Nanobody binding to a helical site on a Thermoactinomycetaceae amidase

The chemical problem at this site was one of mixed character. On this N-acetylmuramoyl-L-alanine amidase from Thermoactinomycetaceae, a mostly helical surface placed aromatic rings and prolines beside acidic and basic side chains. A binder had to cover the nonpolar parts without stranding the charges.

Target sequence: MERRICIDPGHGGADTGVIAFGLEEKEICLDIACRVREYLSMQGVEGRLTRSEDVALTWLERARRAEEFEAEVMISLHLSGSSDHQDSGFESYIGGCAGLTERSLQSWLHNHIAAFFRPFGIWDRGKKYDSTGAFPLLDEAVCPVIQLQLFFLTHPEEKRWCRHRPFREALAYAIAEGAIALLQQKSVK

Starting nanobody: EVQLLESGGGLVQPGGSLRLSCAASGRTSSIIDTAWFRQAPGKERELVSEIALSGITYYADSVKGRFTISRDNSKNTLYLQMNSLKPEDTAVYYCNAITFYNGQFDDYWGQGTLVTVSS

Folding the sequences together gives this model.
């Protein structure tokens, strides 16, 4: 029985996402997403990206691609940004209409990734809901969506990890491990 | 502990080819990233190419299209195929491996293998 996870690298094309210190969110997210897909494949889980190139996608296109793939869950990858360059840390979001199932899946994935970040001084900003509807994908996709805000590209210490390719590799492995554990939780249910 | 041993360096004419090998031994299961670096006389060591455990690769602009990095996991060996060699490729080439274990990165280096591109 083949398990399927959709990995959604945020932004793309003319939509760069956060830009800081010569780095672009869209490029970092795509790189990490590609690494996650390879690790999922190594573990016998089929991963599909909403985009594998530098192209822009609407949230509706992302949702449609996850549905066509019949993904059991979508993991959307983003970096955070703030005009206050002291803002820092890791957080995740689920939809404002999310129920107990989505909260459980968020907890499994979030806690695993937060543990990965701890040795690097990237603190846990917490598990959150999109109560304002800022990210329609989170409530409108057919499958559960968990959006990861990995760390702040605008924070001078955290941005250093964006340039560290071995860090991106280790992070991608942690995301893939958490996603596999999340699938096992869905199976038990 | 990871030990790295390079081989395959030598003297070659411009336009020629060489294949470098790097055999890894020890705690190789912790390796998450491997790379080739080079250092020309009087210059700083520079990254040439990198291949992650996931298979994602990187190439310096100066070698793109001419060099190919690969690995053979059954032999724990990293390769660098160098084609269309130029005099500016002359350097000592170093194998590098980065491990990740218990939240810690460590890196290991080979002793280097000399590549001389000379007319």
């Amino acid at each position: 029985m083949e398990r399927r996870i959709c990995i959604d690298p945020g932004h793309g094309g003319a939509d760069t996402g956060v830009i800081a210190f010569g780095l672009e969110e869209k490029e970092i997210c795509l790189d990490i997403a590609c690494r996650v897909r390879e690790y999922l494949s190594m573990q016998g889980v089929e991963g599909r990206l909403t985009r594998s190139e530098d192209v822009a996608l609407t949230w509706l296109e992302r949702a449609r691609r996850a549905e066509e793939f019949e993904a059991e869950v979508m993991i959307s990858l983003h970096l955070s940004g703030s005009s206050d360059h002291q803002d820092s840390g890791f957080e995740s979001y689920i939809g404002g209409c999310a129920g107990l199932t989505e909260r459980s899946l968020q907890s499994w994935l979030h806690n695993h990734i937060a543990a990965f970040f701890r040795p690097f001084g990237i603190w846990d900003r917490g598990k959150k809901y999109d109560s304002t509807g800022a990210f329609p994908l989170l409530d409108e996709a057919v499958c559960p969506v968990i959006q990861l805000q990995l760390f702040f590209l605008t924070h001078p210490e955290e941005k250093r990890w964006c340039r560290h390719r071995p860090f991106r590799e280790a992070l991608a492995y942690a995301i893939a491990e958490g996603a596999i554990a999340l699938l096992q939780q869905k199976s038990v249910k | 502990e990871v030990q790295l041993l390079e081989s395959g360096g030598g003297l070659v004419q411009p336009g020629g080819s060489l294949r470098l090998s790097c055999a890894a031994s020890g705690r190789t299961s912790s390796i998450i990233d491997t790379a080739w670096f080079r250092q020309a006389p009087g210059k700083e060591r520079e990254l040439v190419s990198e291949i992650a455990l996931s298979g994602i690769t990187y190439y310096a602009d100066s070698v793109k299209g001419r060099f190919t990095i690969s690995r053979d996991n059954s032999k724990n060996t990293l390769y660098l195929q160098m084609n269309s060699l130029k005099p500016e490729d002359t350097a000592v080439y170093y194998c590098n491996a980065i491990t990740f274990y218990n939240g810690q990165f460590d890196d290991y280096w080979g002793q280097g293998t000399l590549v001389t591109v000379s007319s």

All outcomes here were predicted from computed structures of the complex, and nothing was measured. Numbering runs sequentially along each chain and follows no antibody scheme. Every mutation was made in the nanobody, and each candidate was compared with the parent, the best design up to that point.

1. Y101R replaced a CDR3 tyrosine that had no steady contact with the target. The result was a predicted gain, and R101 was carried forward. The arginine found no lasting partner either, so the contacts did not explain the improvement.

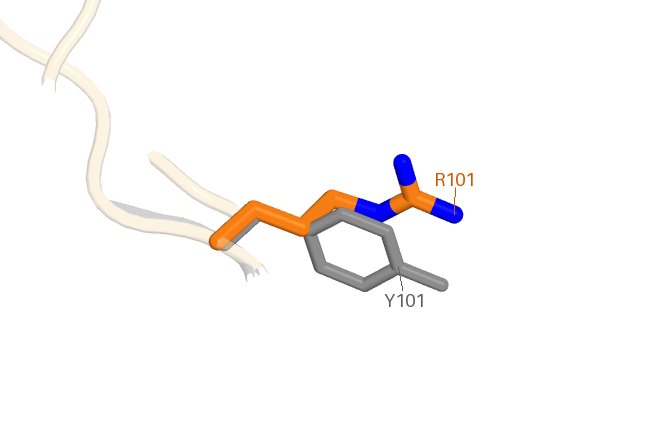
Y101R, with no target residue near enough to draw; close-ups show old side chains in gray, new ones in orange and target residues in blue. These views use one predicted model apiece and draw its polar contacts as dashes; the discussion ignores those that don't recur across predictions.

2. L53A and I56S shortened CDR2 side chains that had rested against target Y39 and R35, respectively. Predicted affinity decreased sharply. A53 kept the backbone hydrogen bond to target E169 but lost Y39, and S56 only grazed target D31 and R35. Lost nonpolar contact was the likely cost, though neither mutation was tested alone.

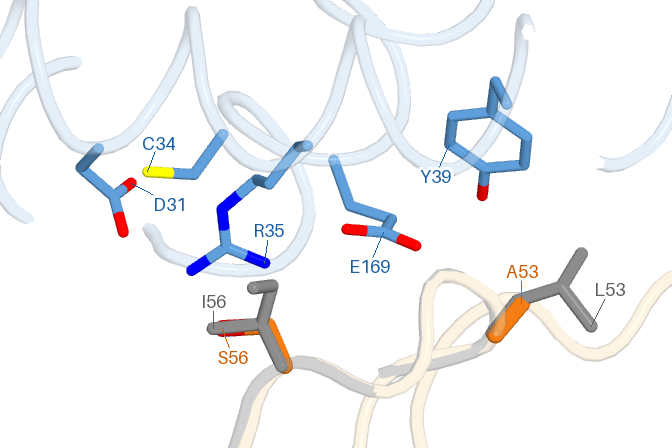
L53A and I56S with target D31, C34, R35, Y39 and E169.

3. S54T and F105M came together. In CDR2, S54 had touched target R35 and Y39 and hydrogen-bonded to E169 through both backbone and side chain; in CDR3, F105 had nestled among target F120, H164, P166, F167 and A170. The modelled interaction got much weaker. The nanobody bound in a different pose, with T54 disengaged and M105 against target W161, P166 and F167. Either mutation could have caused the shift.

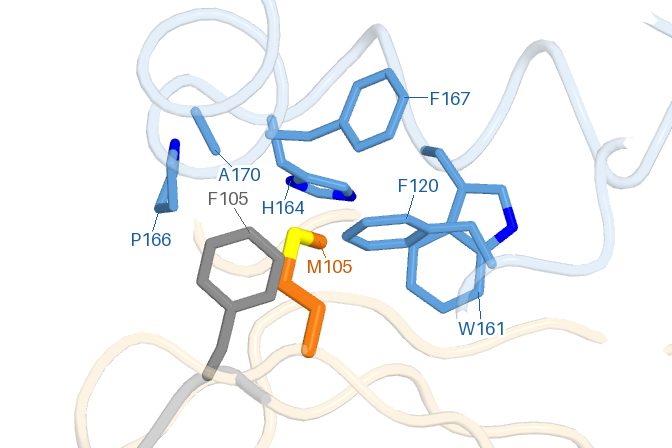
F105M with target F120, W161, H164, P166, F167 and A170.

4. A52Y put a large ring in place of a CDR2 alanine lying against target E169. It was predicted to be severely damaging. Y52 touched target R165 and E169, but nanobody D33 lost its contact with target P166, and nanobody E50 its packing against R165. The ring probably crowded its neighbours out of position.

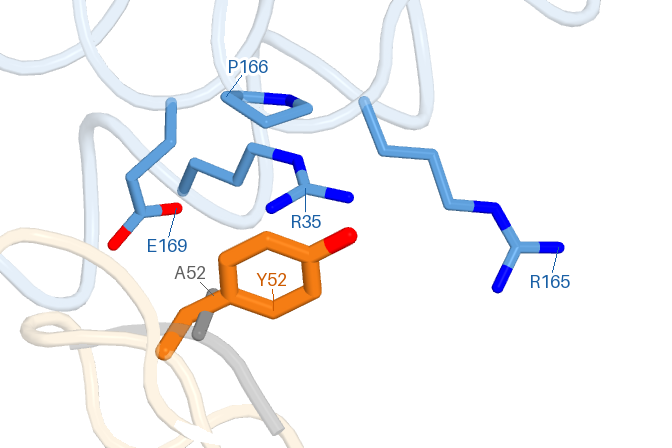
A52Y with target R35, R165, P166 and E169.

5. S54V removed the hydroxyl that bonded to target E169, while I98M altered a CDR3 residue touching target P166. This candidate was expected to be a weaker binder. M98 still reached P166, and V54 met target E38, Y39 and E169, keeping the backbone hydrogen bond. The missing side-chain bond was a plausible cause, although the methionine may have contributed.

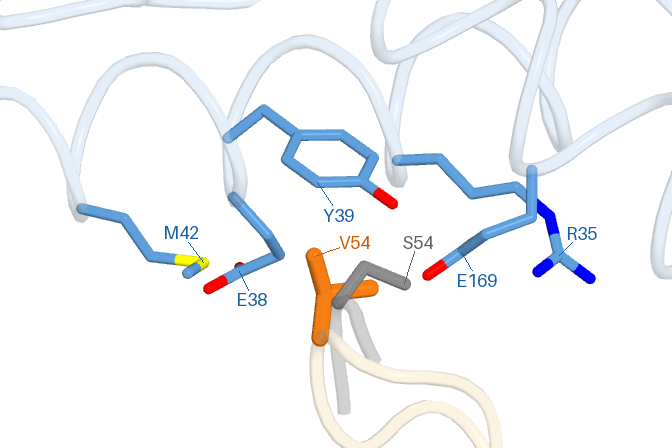
S54V with target R35, E38, Y39, M42 and E169.

6. F100L changed the CDR3 ring that lay against target F116, F120 and A170. A large predicted loss followed, and the complex could no longer be modelled with confidence. Leucine is also hydrophobic, which suggested that this patch needed the reach or flat face of phenylalanine.

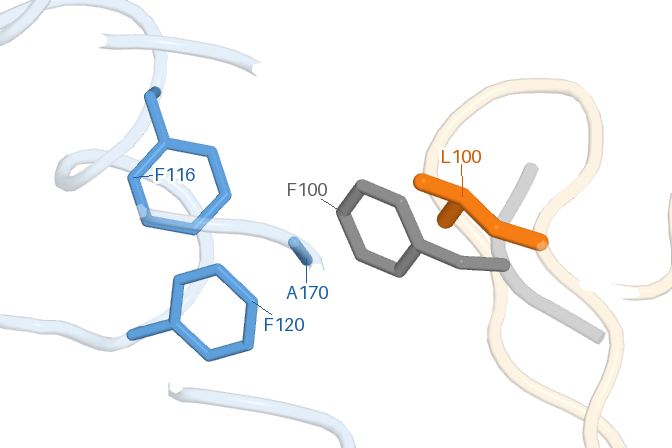
F100L laid onto the parent's pose, with target F116, F120 and A170.

7. D107Y replaced a CDR3 aspartate that had no persistent target partner. The modelled interaction got stronger, and this candidate became the parent. Y107 hydrogen-bonded to H164 in a target loop, presumably because the longer side chain could span a gap that aspartate could not.

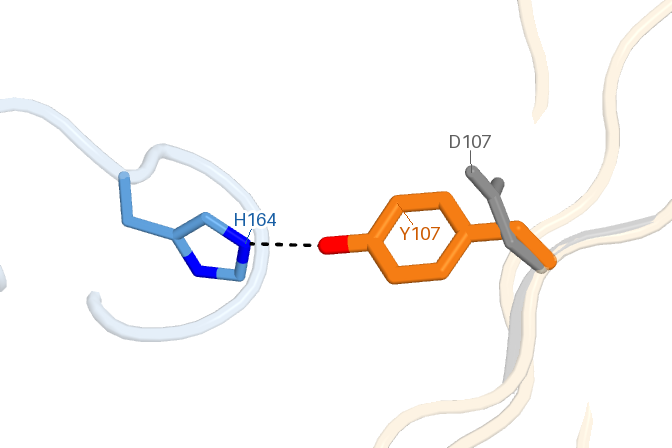
D107Y with target H164.

8. S54G removed the side chain that touched target R35 and Y39 and bonded to E169. Predicted affinity fell steeply. Only the backbone hydrogen bond to E169 survived. Giving up both packing and the hydroxyl probably accounted for this, perhaps with added loop flexibility.

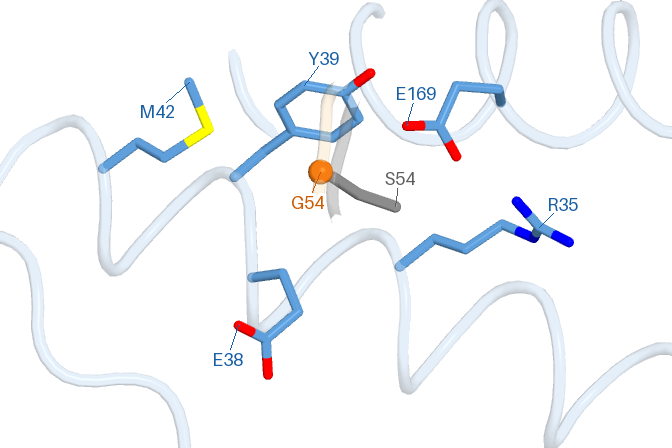
S54G with target R35, E38, Y39, M42 and E169.

9. D33E lengthened a CDR1 residue that only brushed target P166 in the parent, and F100T replaced the ring against target F116, F120 and A170. The pair was predicted to be highly damaging. E33 skimmed target R165 and P166, T100 scarcely reached A170, and nanobody F105 lost its own contact with A170. Given the leucine result, removing the ring seemed a sufficient explanation, leaving the effect of D33E unknown.

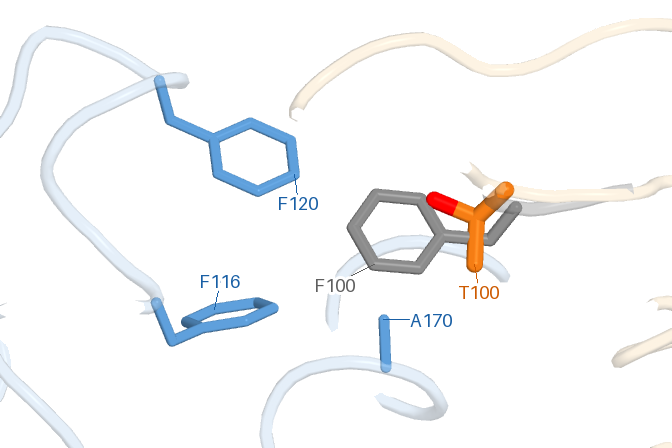
F100T with target F116, F120 and A170.

10. I56T made the residue against target R35 smaller and more polar, and Y107D reverted the tyrosine bonded to target H164. The outcome was a predicted loss. T56 still lay against R35, whereas D107 again had no partner. Undoing the earlier gain could have explained this without any harm from the threonine.

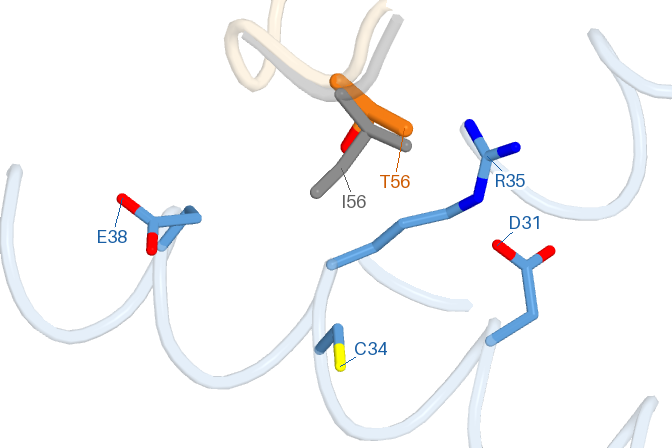
I56T with target D31, C34, R35 and E38.

11. A52D introduced a carboxylate where alanine had touched target E169. The candidate was expected to be a far weaker binder. D52 formed a salt bridge with target R163, but in a different pose. Repulsion from E169 probably disfavored the original arrangement, and, as with tyrosine, there may have been too little room.

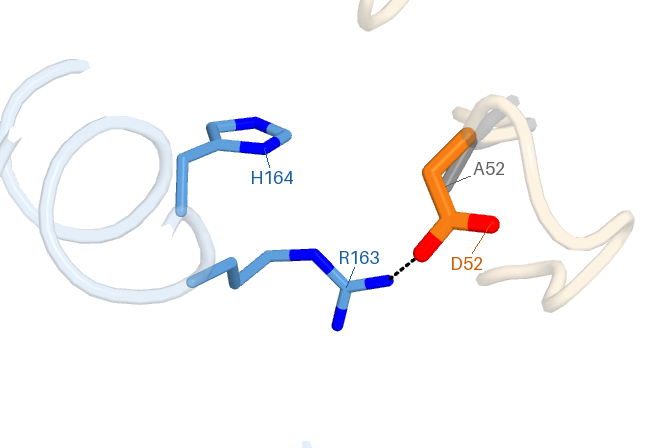
A52D with target R163 and H164, the parent laid onto the new pose.

12. S54K and I56R placed long, positive side chains in CDR2, where serine had bonded to target E169 and both residues had touched target R35. Predicted affinity decreased greatly, and no reliable binding arrangement emerged. Crowding, repulsion from R35 and loss of the hydroxyl were all possible causes.

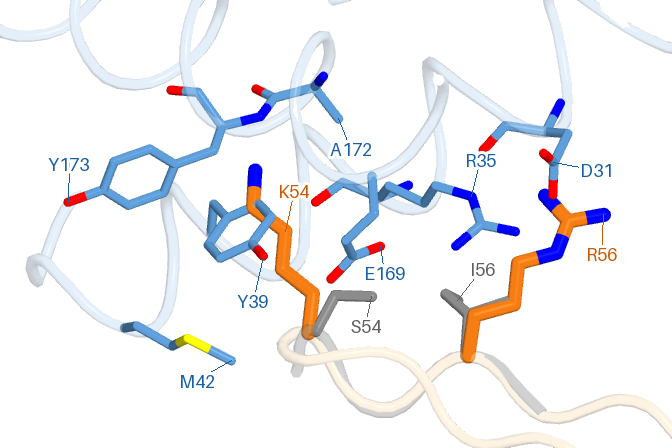
S54K and I56R laid onto the parent's pose, with target residues including R35, Y39 and E169.

13. I98V trimmed the residue against target P166, and G103F added a ring to a CDR3 glycine that made only glancing contact with target P119 and F120. Together they were predicted to be advantageous, and both were kept. V98 retained P166, while F103 settled against target F116, P119 and F120. Fuller coverage of the aromatic patch was the likely reason, though the two mutations were never separated.

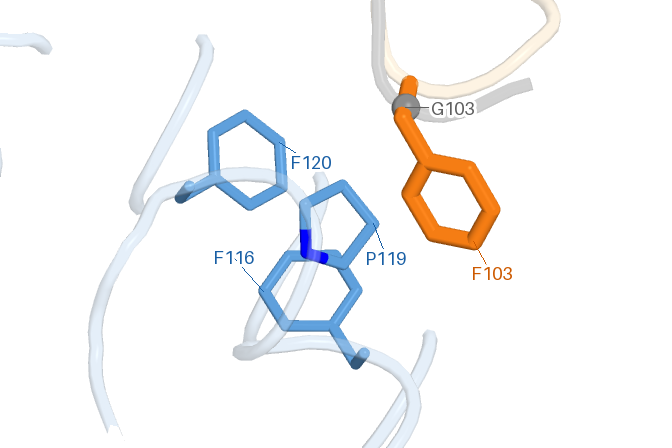
G103F with target F116, P119 and F120.

14. F105Y added a hydroxyl to the ring surrounded by target F120, H164, P166, F167 and A170. The modelled interaction became far weaker, with no trustworthy placement of the nanobody. This largely nonpolar pocket may have offered the hydroxyl neither space nor a partner.

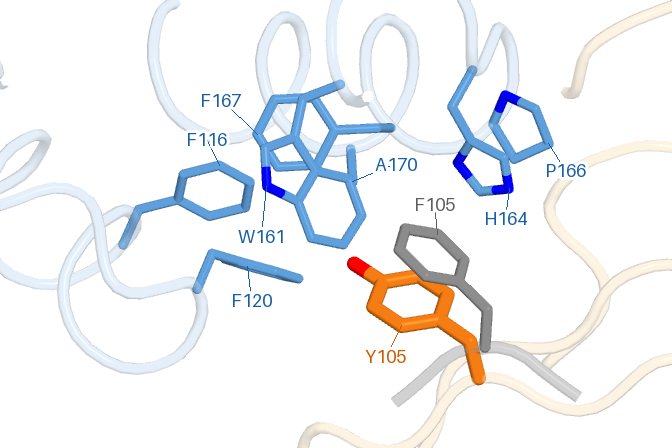
F105Y laid onto the parent's pose, with target residues including F120, H164, P166 and F167.

15. S54A took the hydroxyl from a serine that, in this parent, touched target E38 and Y39 and bonded to E169. Predicted affinity decreased. A54 kept Y39 and the backbone bond, but lost E38 and the side-chain bond. This single mutation supported a role for the hydroxyl, and the retained Y39 contact may explain why the penalty was milder than for glycine.

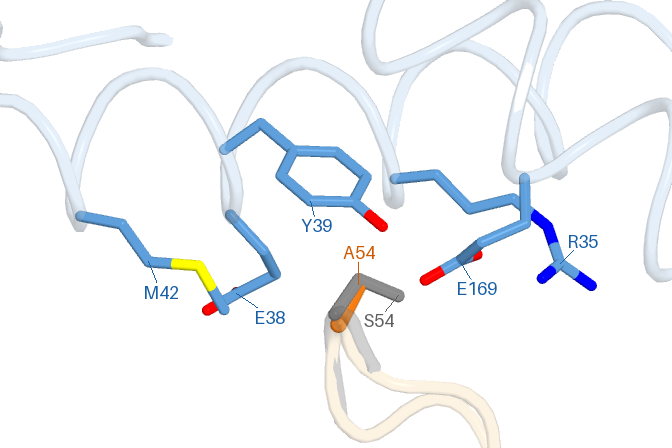
S54A with target R35, E38, Y39, M42 and E169.

16. F105N substituted a small amide for the ring enclosed by target F120, H164, P166, F167 and A170. It brought a large predicted loss, and the modelling gave no dependable complex. Asparagine probably left the pocket underfilled while introducing polar atoms that were costly to bury.

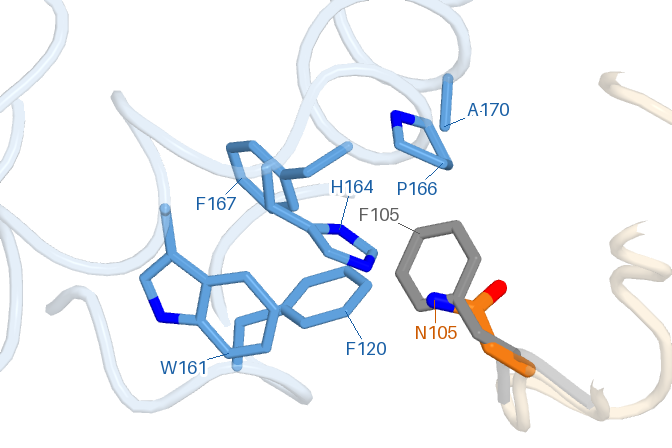
F105N laid onto the parent's pose, with target residues including F120, H164, P166 and F167.

The best design overall was candidate 13, carrying I98V, Y101R, G103F and D107Y. It was expected to be a much stronger binder than the starting nanobody, and its interface was modelled with confidence.

Final nanobody: EVQLLESGGGLVQPGGSLRLSCAASGRTSSIIDTAWFRQAPGKERELVSEIALSGITYYADSVKGRFTISRDNSKNTLYLQMNSLKPEDTAVYYCNAVTFRNFQFDYYWGQGTLVTVSS

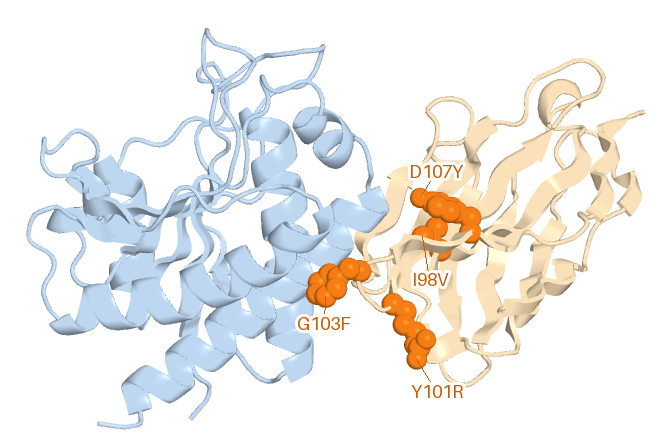
The final complex, with the target in pale blue, the nanobody in pale orange and side chains differing from the start as orange spheres.

For the target's nonpolar patch around F116, F120, P166 and F167, the predictions favored phenylalanines at nanobody positions 100 and 105, with another at 103 in the company of V98. At the edge, they favored a tyrosine at 107 that could hydrogen-bond to target H164. They also preferred arginine to tyrosine at 101, for no evident reason.

Around target E169, the predictions favored a small alanine at nanobody position 52 and a serine at 54, bonding through both hydroxyl and backbone. The best design also kept L53 and I56 against target Y39 and R35, and E50 in a salt bridge with target R165, though these were never tested individually. The changes the predictions argued against were bulk or negative charge at 52, loss of the hydroxyl at 54, shortening 53 and 56 together, long positive side chains at 54 and 56 together, loss of the ring at 100, and polar groups at 105, even a single added hydroxyl.